# A minibinder on a bacterial nuclear transport factor 2 family protein

The surface this binder covers combines a helix, neighbouring strands and flexible-looking loops of a bacterial nuclear transport factor 2 family protein. The binder is an 88-residue helical miniprotein. Nothing here is measured in a lab: structures and outcomes alike are computed.

Target sequence: MTANTGDFSSIDAIIAAVYDGISGPPGRKRDWEWERSLFYPGARLIPTSKPGKSGDLAPQMLDLDGFIARVEPYFAENGFYEKEVARRVEQFGQIAHVWSTYESRHNPDDPEPFMRGINSIQLFNDGRRWWIVSIYWQQESDVDPISEKYLPTAR

Starting binder: GPLTRAEIRRKARRVVRDHRPQLEAAAASGDLARLIATADNAMWMEYNIDLDDLSDDDFALVLATVRISLGLPPGDDPEERARARRRR

The predicted pose of the binder on its target:
């Protein structure tokens, strides 16, 4: 089996790849081997969720296998297309942080997303390519609307 | 802030609106654990609510809301709910 040989020498490339890798029509099995190749060994995918009575969001510290197990049943029955719509980047040497605003749609032609949020993405460059070290995210909600500075400029 | 019961009910109704065929199929199967899992997948992906994190009362509210929105009785067998919650 051939490993992912994409050119990930740029931050743009690896960010586009991670969003493309989870997108697809209902029932399409994603190429999890290709998706895995974007992540540094030991990387974490960390959604937040809202506990019931406590009300406090808490991170769920998943590895890639844990993330796959959580999303595959949803992807089996639903279209899911996610894209970045705005980005802020901080870089120093071999590390970078991308504050990535995403939109998610059930069909690529839907005029409005069904959800939005912020991915806080930590990246590492090993001298040959960028790697994802973690993705930590929160979905927009009525109590936590996305600040306008993290949205695309008005069109 | 903590989830209100009105928010939970509203989001559960939206899940039924947007995922009716899948939820109808799960309900028709007679497998309560499948119905719970189908609702949980959508609640987690779309509204950032993990049903495993809800109190028993709020979990029961989600399930009742889903059933009512599908035109079914709300169900009131706590032991069956608890068993199905553990199995999924």
């Amino acid at each position: 089996m051939t490993a992912n040989t994409g050119d990930f020498s740029s931050i743009d490339a690896i960010i586009a790849a991670v969003y493309d890798g989870i997108s697809g029509p209902p029932g399409r099995k994603r190429d999890w081997e290709w998706e895995r190749s974007l992540f540094y060994p030991g990387a974490r995918l960390i959604p937040t969720s809202k506990p019931g009575k406590s009300g406090d969001l808490a991170p769920q510290m998943l590895d890639l296998d844990g993330f796959i197990a959580r999303v595959e049943p949803y992807f089996a029955e639903n279209g899911f297309y996610e894209k970045e719509v705005a980005r802020r980047v901080e870089q120093f040497g071999q590390i970078a942080h991308v504050w990535s605003t995403y939109e998610s749609r059930h069909n690529p032609d839907d005029p409005e997303p069904f959800m939005r949020g912020i991915n806080s993405i930590q990246l590492f460059n090993d001298g040959r390519r960028w790697w994802i070290v973690s993705i930590y995210w929160q979905q927009e909600s009525d109590v936590d609307p996305i600040s306008e500075k993290y949205l695309p400029t008005a069109r | 802030g903590p989830l209100t019961r009105a928010e939970i009910r509203r989001k559960a109704r939206r899940v039924v609106r947007d995922h009716r065929p899948q939820l109808e199929a799960a309900a028709a199967s007679g497998d309560l654990a499948r119905l719970i899992a189908t609702a949980d997948n959508a609640m987690w992906m779309e509204y950032n609510i993990d049903l495993d994190d809800l109190s028993d009362d709020d979990f029961a509210l989600v399930l009742a809301t889903v059933r009512i929105s599908l035109g079914l009785p709300p169900g009131d067998d706590p032991e069956e709910r608890a068993r199905a919650r553990r199995r999924r």

At the start, the binder's second helix lays Trp44, Met45 and Glu46 across a patch that includes the target's Pro47, Val71, Tyr74, Phe80 and Phe114. Its first helix reaches the target's Glu77 and Asn78, and the loop after its second helix runs beside target residues 48 to 53. Each step edits the binder and is compared with the template, the best design so far.

## The binder's outer positions

Step 1 is G75Y, which computes as flat for binding against the template. Neither glycine nor tyrosine at this binder loop position holds a contact with the target, so the added ring has nothing to work on. The template stays.

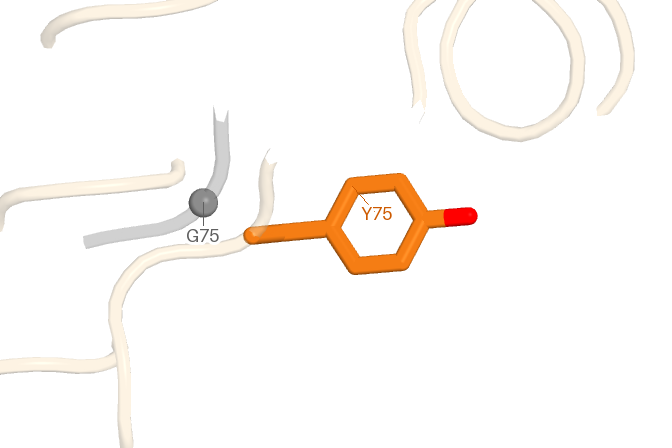
G75Y, with no target residue near enough to draw; close-ups show the old side chain in gray, the new in orange and target residues in blue. These views use one predicted model apiece and draw its polar contacts as dashes; only those that persist from model to model count as bonds in the text.

Step 2, R85A, yields a binder predicted to grip the target about as firmly. This position in the fourth helix has no lasting target contact before or after. Binder Asp53 lets go of the target's Pro51 and Gly52, and binder Asn48 adds a hydrogen bond to the target's Gln139, with no apparent net effect. The edit is not kept.

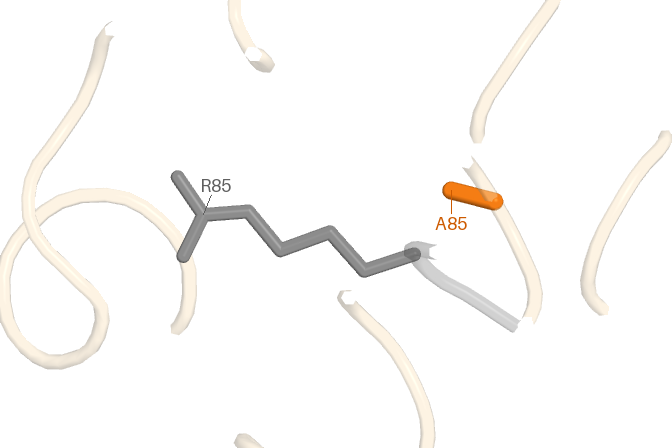
R85A, with no target residue close enough to appear.

## The second helix and its adjoining loop

After W44L in step 3, the modelled interface is plausibly less stable. Binder Trp44 spans the target's Pro47, Arg70 and Val71, while leucine reaches only Arg70. The salt bridges from binder Asp40 and Asp50 to that arginine also disappear. The broad indole probably both fills this space and steadies the arginine, so tryptophan stays.

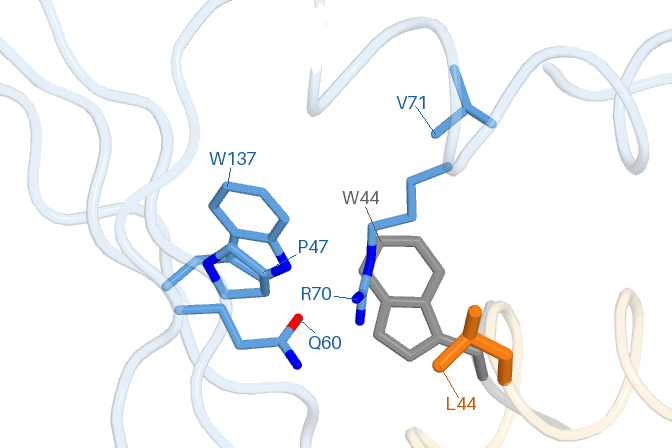
W44L among the target's Pro47, Gln60, Arg70, Val71 and Trp137.

Step 4 combines L3N, D50L and L54I, and the variant is predicted to be a far worse binder than the template. No reliable bound arrangement emerges. In the template, Leu3 rests on the target's Lys50, Leu54 grazes its Gly52, and Asp50 bonds to its Gln60 and Arg70. Leucine cannot replace those polar bonds, a likely cost, though the edits cannot be separated. All are dropped.

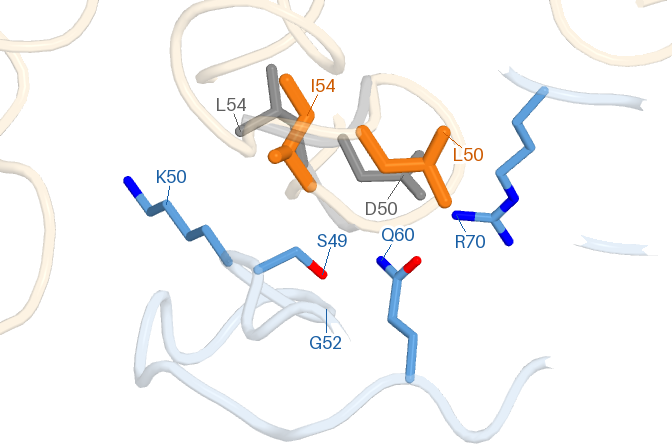
D50L and L54I near the target's Lys50, Gly52, Gln60 and Arg70.

With M45N, N48Y and D50S in step 5, the target is expected to find the binder a much looser partner. Again its placement is uncertain. The edits remove Met45 from the target's Tyr74 and Phe80, put a bulky ring where Asn48 bonds along the target's loop, and take away the charge facing its Arg70. Any of these could matter, and the template is unchanged.

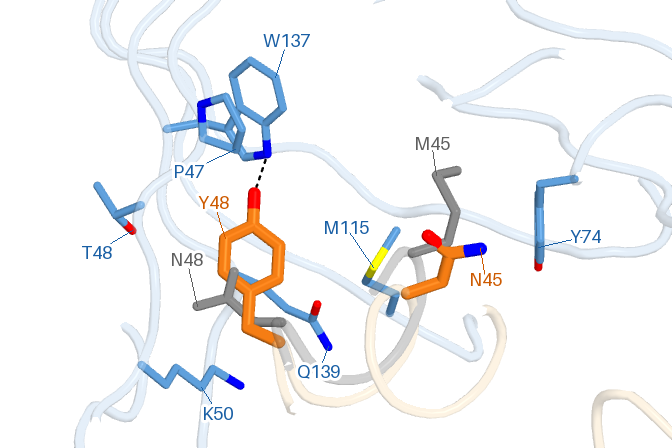
N48Y and M45N beside the target's Pro47, Thr48, Lys50, Tyr74 and Gln139.

The takeaway for step 6, R10L with W44F and L54V, is that predicted binding deteriorates. Binder position 10 loses its salt bridge to the target's Asp142, and position 54 remains marginal. Phe44 keeps the target's Pro47 and Arg70 but misses Val71. That echoes step 3, although the ring swap is not isolated here. None is kept.

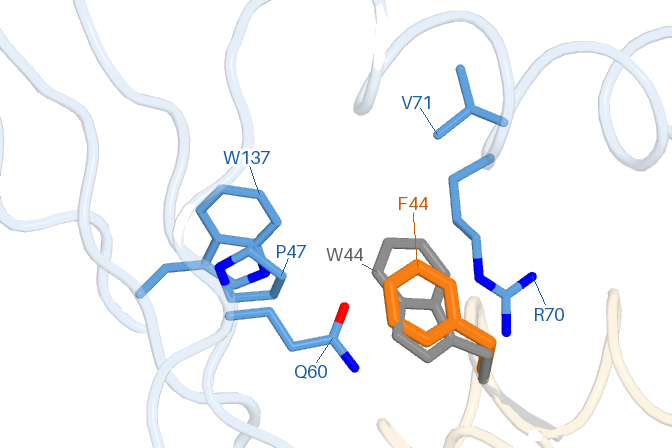
W44F facing the target's Pro47, Arg70 and Val71.

## The first helix and the aromatic patch

Step 7, D18H, computes as strongly positive for binding. Asp18 in the binder's first helix has no steady partner, whereas His18 lies against the target's Phe114 and hydrogen-bonds through its backbone to the target's His106. A largely neutral ring plausibly suits this aromatic edge better than a carboxylate does.

Nearby, binder His19 moves its hydrogen bond from the target's Asn78 to Tyr74, which binder Glu46 releases, and binder Thr38 gains a bond to the target's Glu77. D18H becomes part of the template.

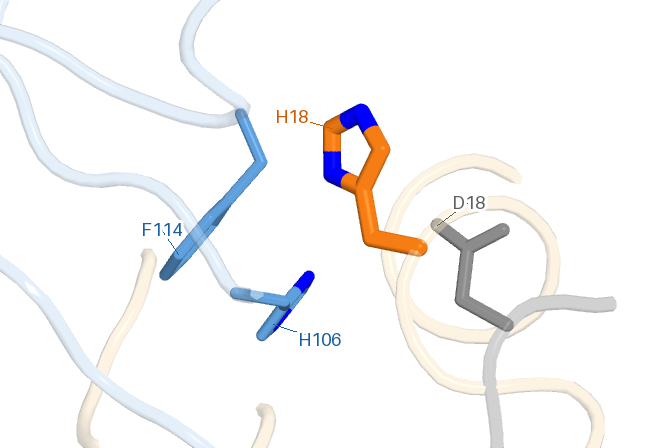
D18H next to the target's His106 and Phe114.

Step 8 brings H19E, M45S and Y47H, giving a binder predicted to grip far less firmly. It has no dependable docked position. In the current template, His19 sits on the target's Tyr74 and His106, Met45 fits among its Val71, Tyr74, Phe80 and Met115, and Tyr47 only skims its loop. A new charge and a small hydroxyl probably serve this largely nonpolar patch poorly. The set is discarded.

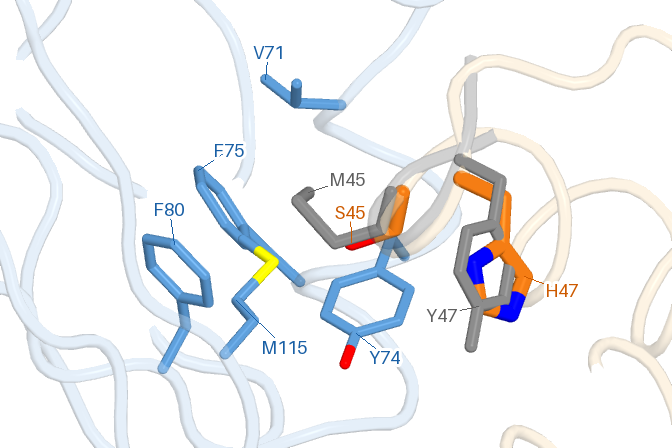
M45S and Y47H laid onto the earlier design's pose, with the target's Val71, Tyr74, Phe75, Phe80 and Met115.

Following W44Q, E46W and N48F in step 9, the computed interface is plausibly far less stable. The binder cannot be placed with confidence. It gives up the tryptophan covering the target's Pro47, Arg70 and Val71, and gains large rings where Glu46 meets the target's Phe114 and Asn48 follows its loop. Lost packing and crowding are both possible causes, and the template stands.

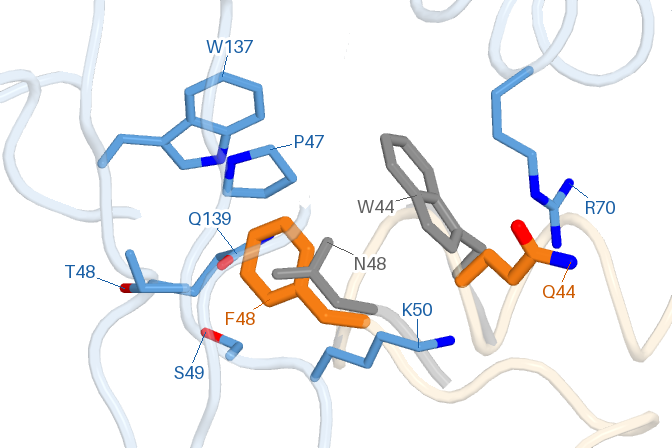
N48F and W44Q laid onto the earlier design's pose, near the target's Pro47, Ser49, Lys50 and Arg70.

## The polar rim and the edge of the patch

In step 10, the R34M variant is modelled as a worse binder than the template. Arg34, in the binder's second helix, only brushes the target's Glu77, and methionine makes no steady contact. Binder Thr38 also loses its bond to that glutamate, and Trp44 slips off the target's Pro47. A positive charge may help near this acidic residue even without a firm salt bridge, so arginine remains.

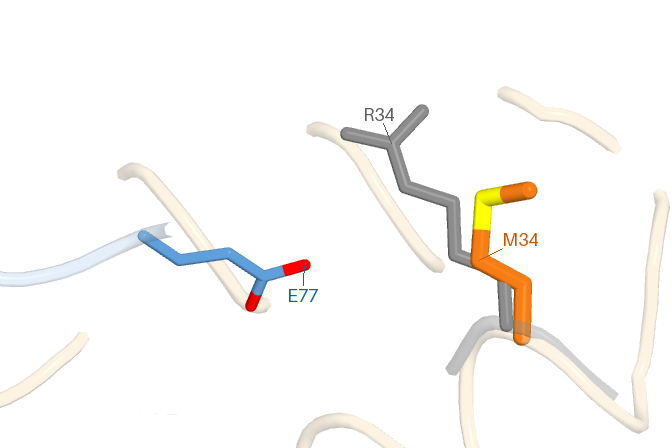
R34M near the target's Glu77.

If L3K, R10E and E46D go in, as in step 11, the target is predicted to find a looser partner. Binder position 3 leaves the target's Pro51, and position 10 has no steady contact either way. Asp46 gains hydrogen bonds to the target's Tyr74 and His106, but His18 comes off its Phe114 and His19 loses the bond to its Tyr74. The acid may compete with the histidines, though no edit is tested alone. These are not carried forward.

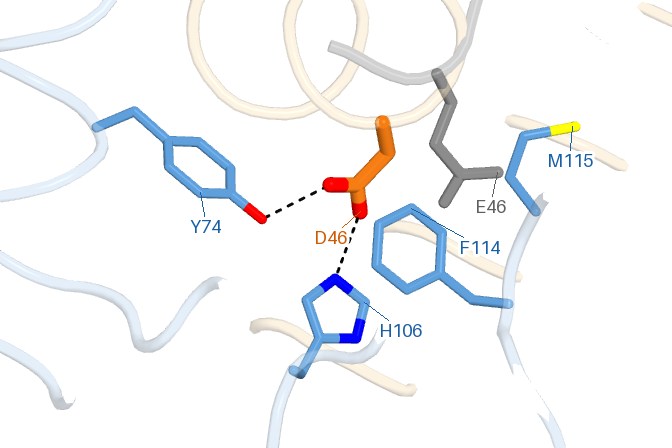
E46D among the target's Tyr74, His106, Phe114 and Met115.

For H18N, N41D and E46M in step 12, the takeaway is that predicted binding holds steady. Asn18 reproduces the histidine's contacts with the target's His106 and Phe114, and Met46 still touches Phe114. Asp41 turns a hydrogen bond to the target's Arg70 into a salt bridge. Unless opposing effects cancel, position 18 may need a neutral side chain more than a ring. The template is retained.

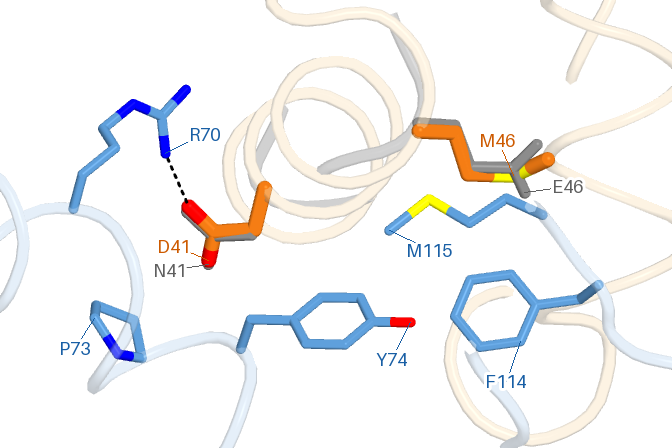
N41D and E46M with the target's Arg70, Pro73, Tyr74, Phe114 and Met115.

## Around the target's helix and loop

Step 13, G1N with H19F and M45T, computes as strongly negative for binding. No trustworthy complex results. Binder Gly1 is only a glancing neighbour of target residues 54 to 56, so the other sites seem likelier causes. Phenylalanine cannot make His19's hydrogen bond to the target's Tyr74, and threonine is shorter and more polar than Met45. The edits are set aside.

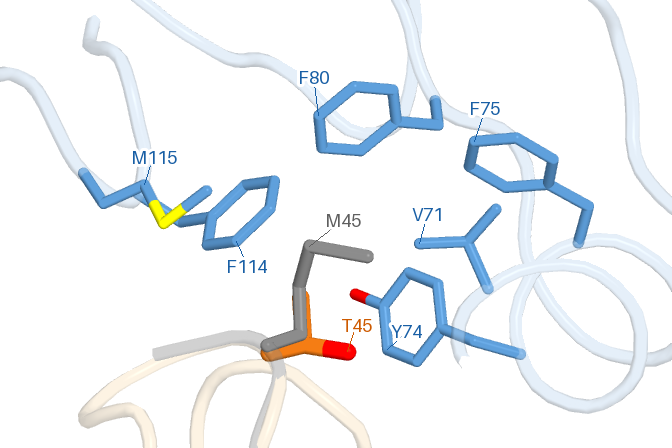
M45T laid onto the earlier design's pose, by the target's Val71, Tyr74, Phe80 and Met115.

L3F, A42K and N48E in step 14 yield a binder expected to grip much less firmly. Phe3 still meets the target's Pro51, Lys42 gains a salt bridge to its Glu77, and Glu48 hydrogen-bonds to its Ser49 and Trp137. However, position 48 leaves the target's Lys50, His18 leaves its Phe114, and Thr38 loses its Glu77. The new polar bonds apparently fail to repay the disturbance, and none of the edits is kept.

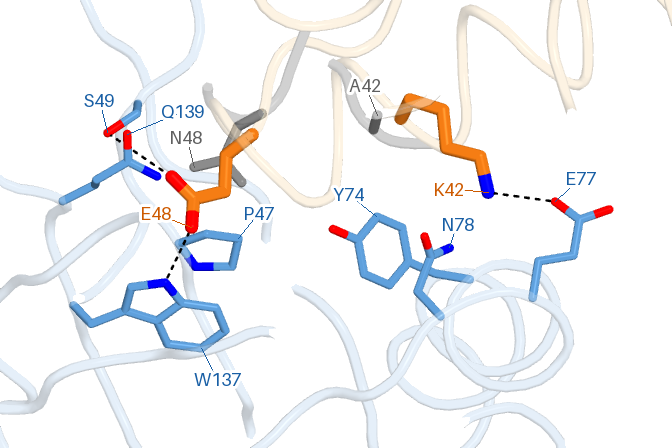
N48E and A42K with the target's Pro47, Ser49, Tyr74, Glu77 and Trp137.

After R9E, E46V and F59L in step 15, the predicted interface is plausibly more stable. Binder positions 9 and 59 have no steady target contact in either form. Val46 touches the target's Phe114 as glutamate does, and binder Gln22 regains a hydrogen bond to the target's Asn78.

Removing a charge beside an aromatic ring could help, but methionine here brings no net gain in step 12. The contacts do not settle which edit deserves credit, and all three enter the template.

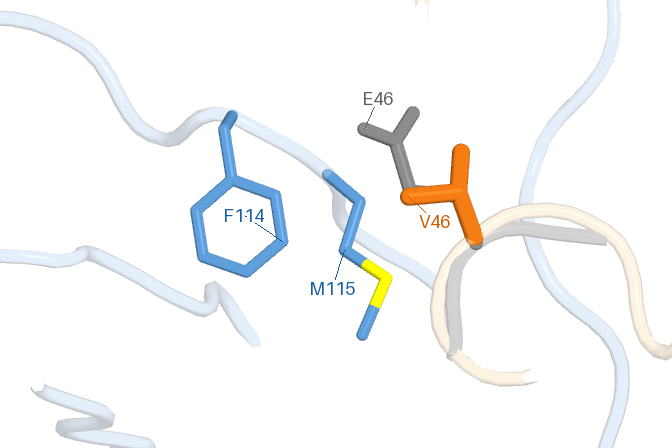
E46V against the target's Phe114 and Met115.

The I49V variant of step 16 is predicted to be about as good a binder as the template. Both branched side chains at this binder loop position rest on the target's Pro51, so the extra carbon appears dispensable. Isoleucine stays.

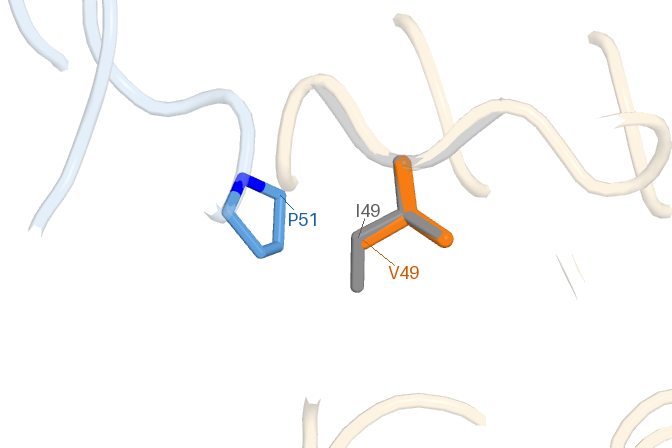
I49V beside the target's Pro51.

With H19S, T38P and M45L in step 17, the target is modelled as finding a far looser partner. Ser19 hardly reaches the target's Tyr74. Pro38 loses the bond to its Glu77 and may distort the binder's second helix. Leu45 keeps the target's Tyr74 and Phe80 but not Val71 or Met115. The loss cannot be pinned on one edit, and the template holds.

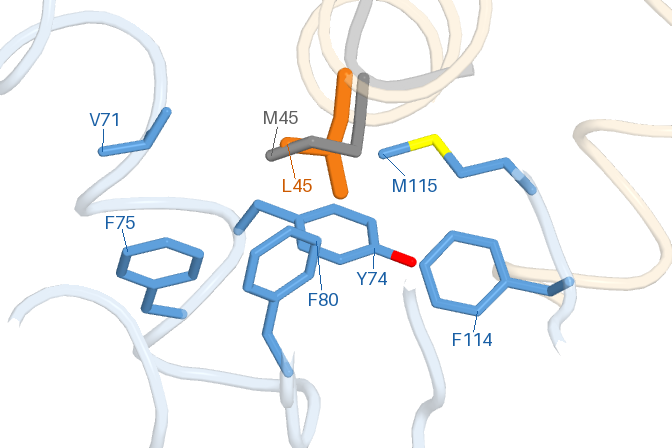
M45L among the target's Val71, Tyr74, Phe80 and Met115.

The takeaway for M45I in step 18 is that computed binding stays about level. Ile45 keeps the target's Tyr74 and Met115 and the backbone bond to its Gln139, exchanging Val71 and Phe80 for Phe114. Binder Trp44 shifts from the target's Val71 to Leu62. The patch seems to accept another nonpolar shape, and methionine is retained.

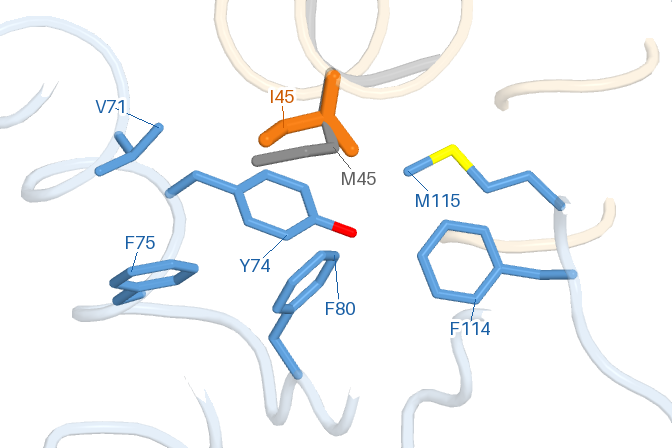
M45I among the target's Val71, Tyr74, Phe80, Phe114 and Met115.

## What the target asks of a binder

The best design comes from step 15 and carries R9E, D18H, E46V and F59L. It is predicted to bind far better than the start, with a confidently modelled interface.

Final binder: GPLTRAEIERKARRVVRHHRPQLEAAAASGDLARLIATADNAMWMVYNIDLDDLSDDDLALVLATVRISLGLPPGDDPEERARARRRR

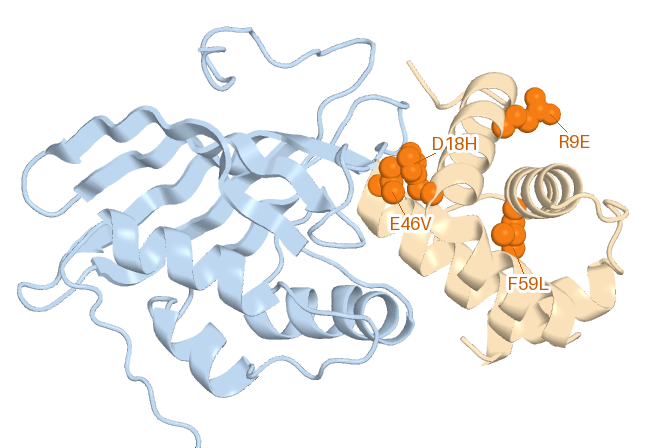
The whole final complex, with the target in pale blue, the binder in pale orange and side chains that differ from the start as orange spheres.

The predictions favor a nonpolar centre on the binder's second helix. Position 44 does best as tryptophan, covering the target's Pro47, Arg70 and Val71. Position 45 suits methionine or isoleucine against the target's Tyr74 and Met115. Position 46 accommodates valine beside the target's Phe114, although its own contribution is not isolated.

On the first helix, the clearest predicted gain comes from histidine in place of aspartate at position 18, facing the target's His106 and Phe114, and asparagine also appears tolerated. The favored design keeps binder His19 on the target's Tyr74 and Asn48 along the target's loop. Around the rim, binder Asp40 and Asp50 pair with the target's Arg70, while Arg34 and Thr38 face its Glu77.

The predictions argue against shrinking Trp44, returning an acid to position 18 or replacing Arg34 with methionine. Polar residues at 45 and replacements at 19, 48 or 50 also look risky, though that evidence comes only from combined edits. Extra polar bonds do not ensure better predicted binding when they come at the expense of existing packing.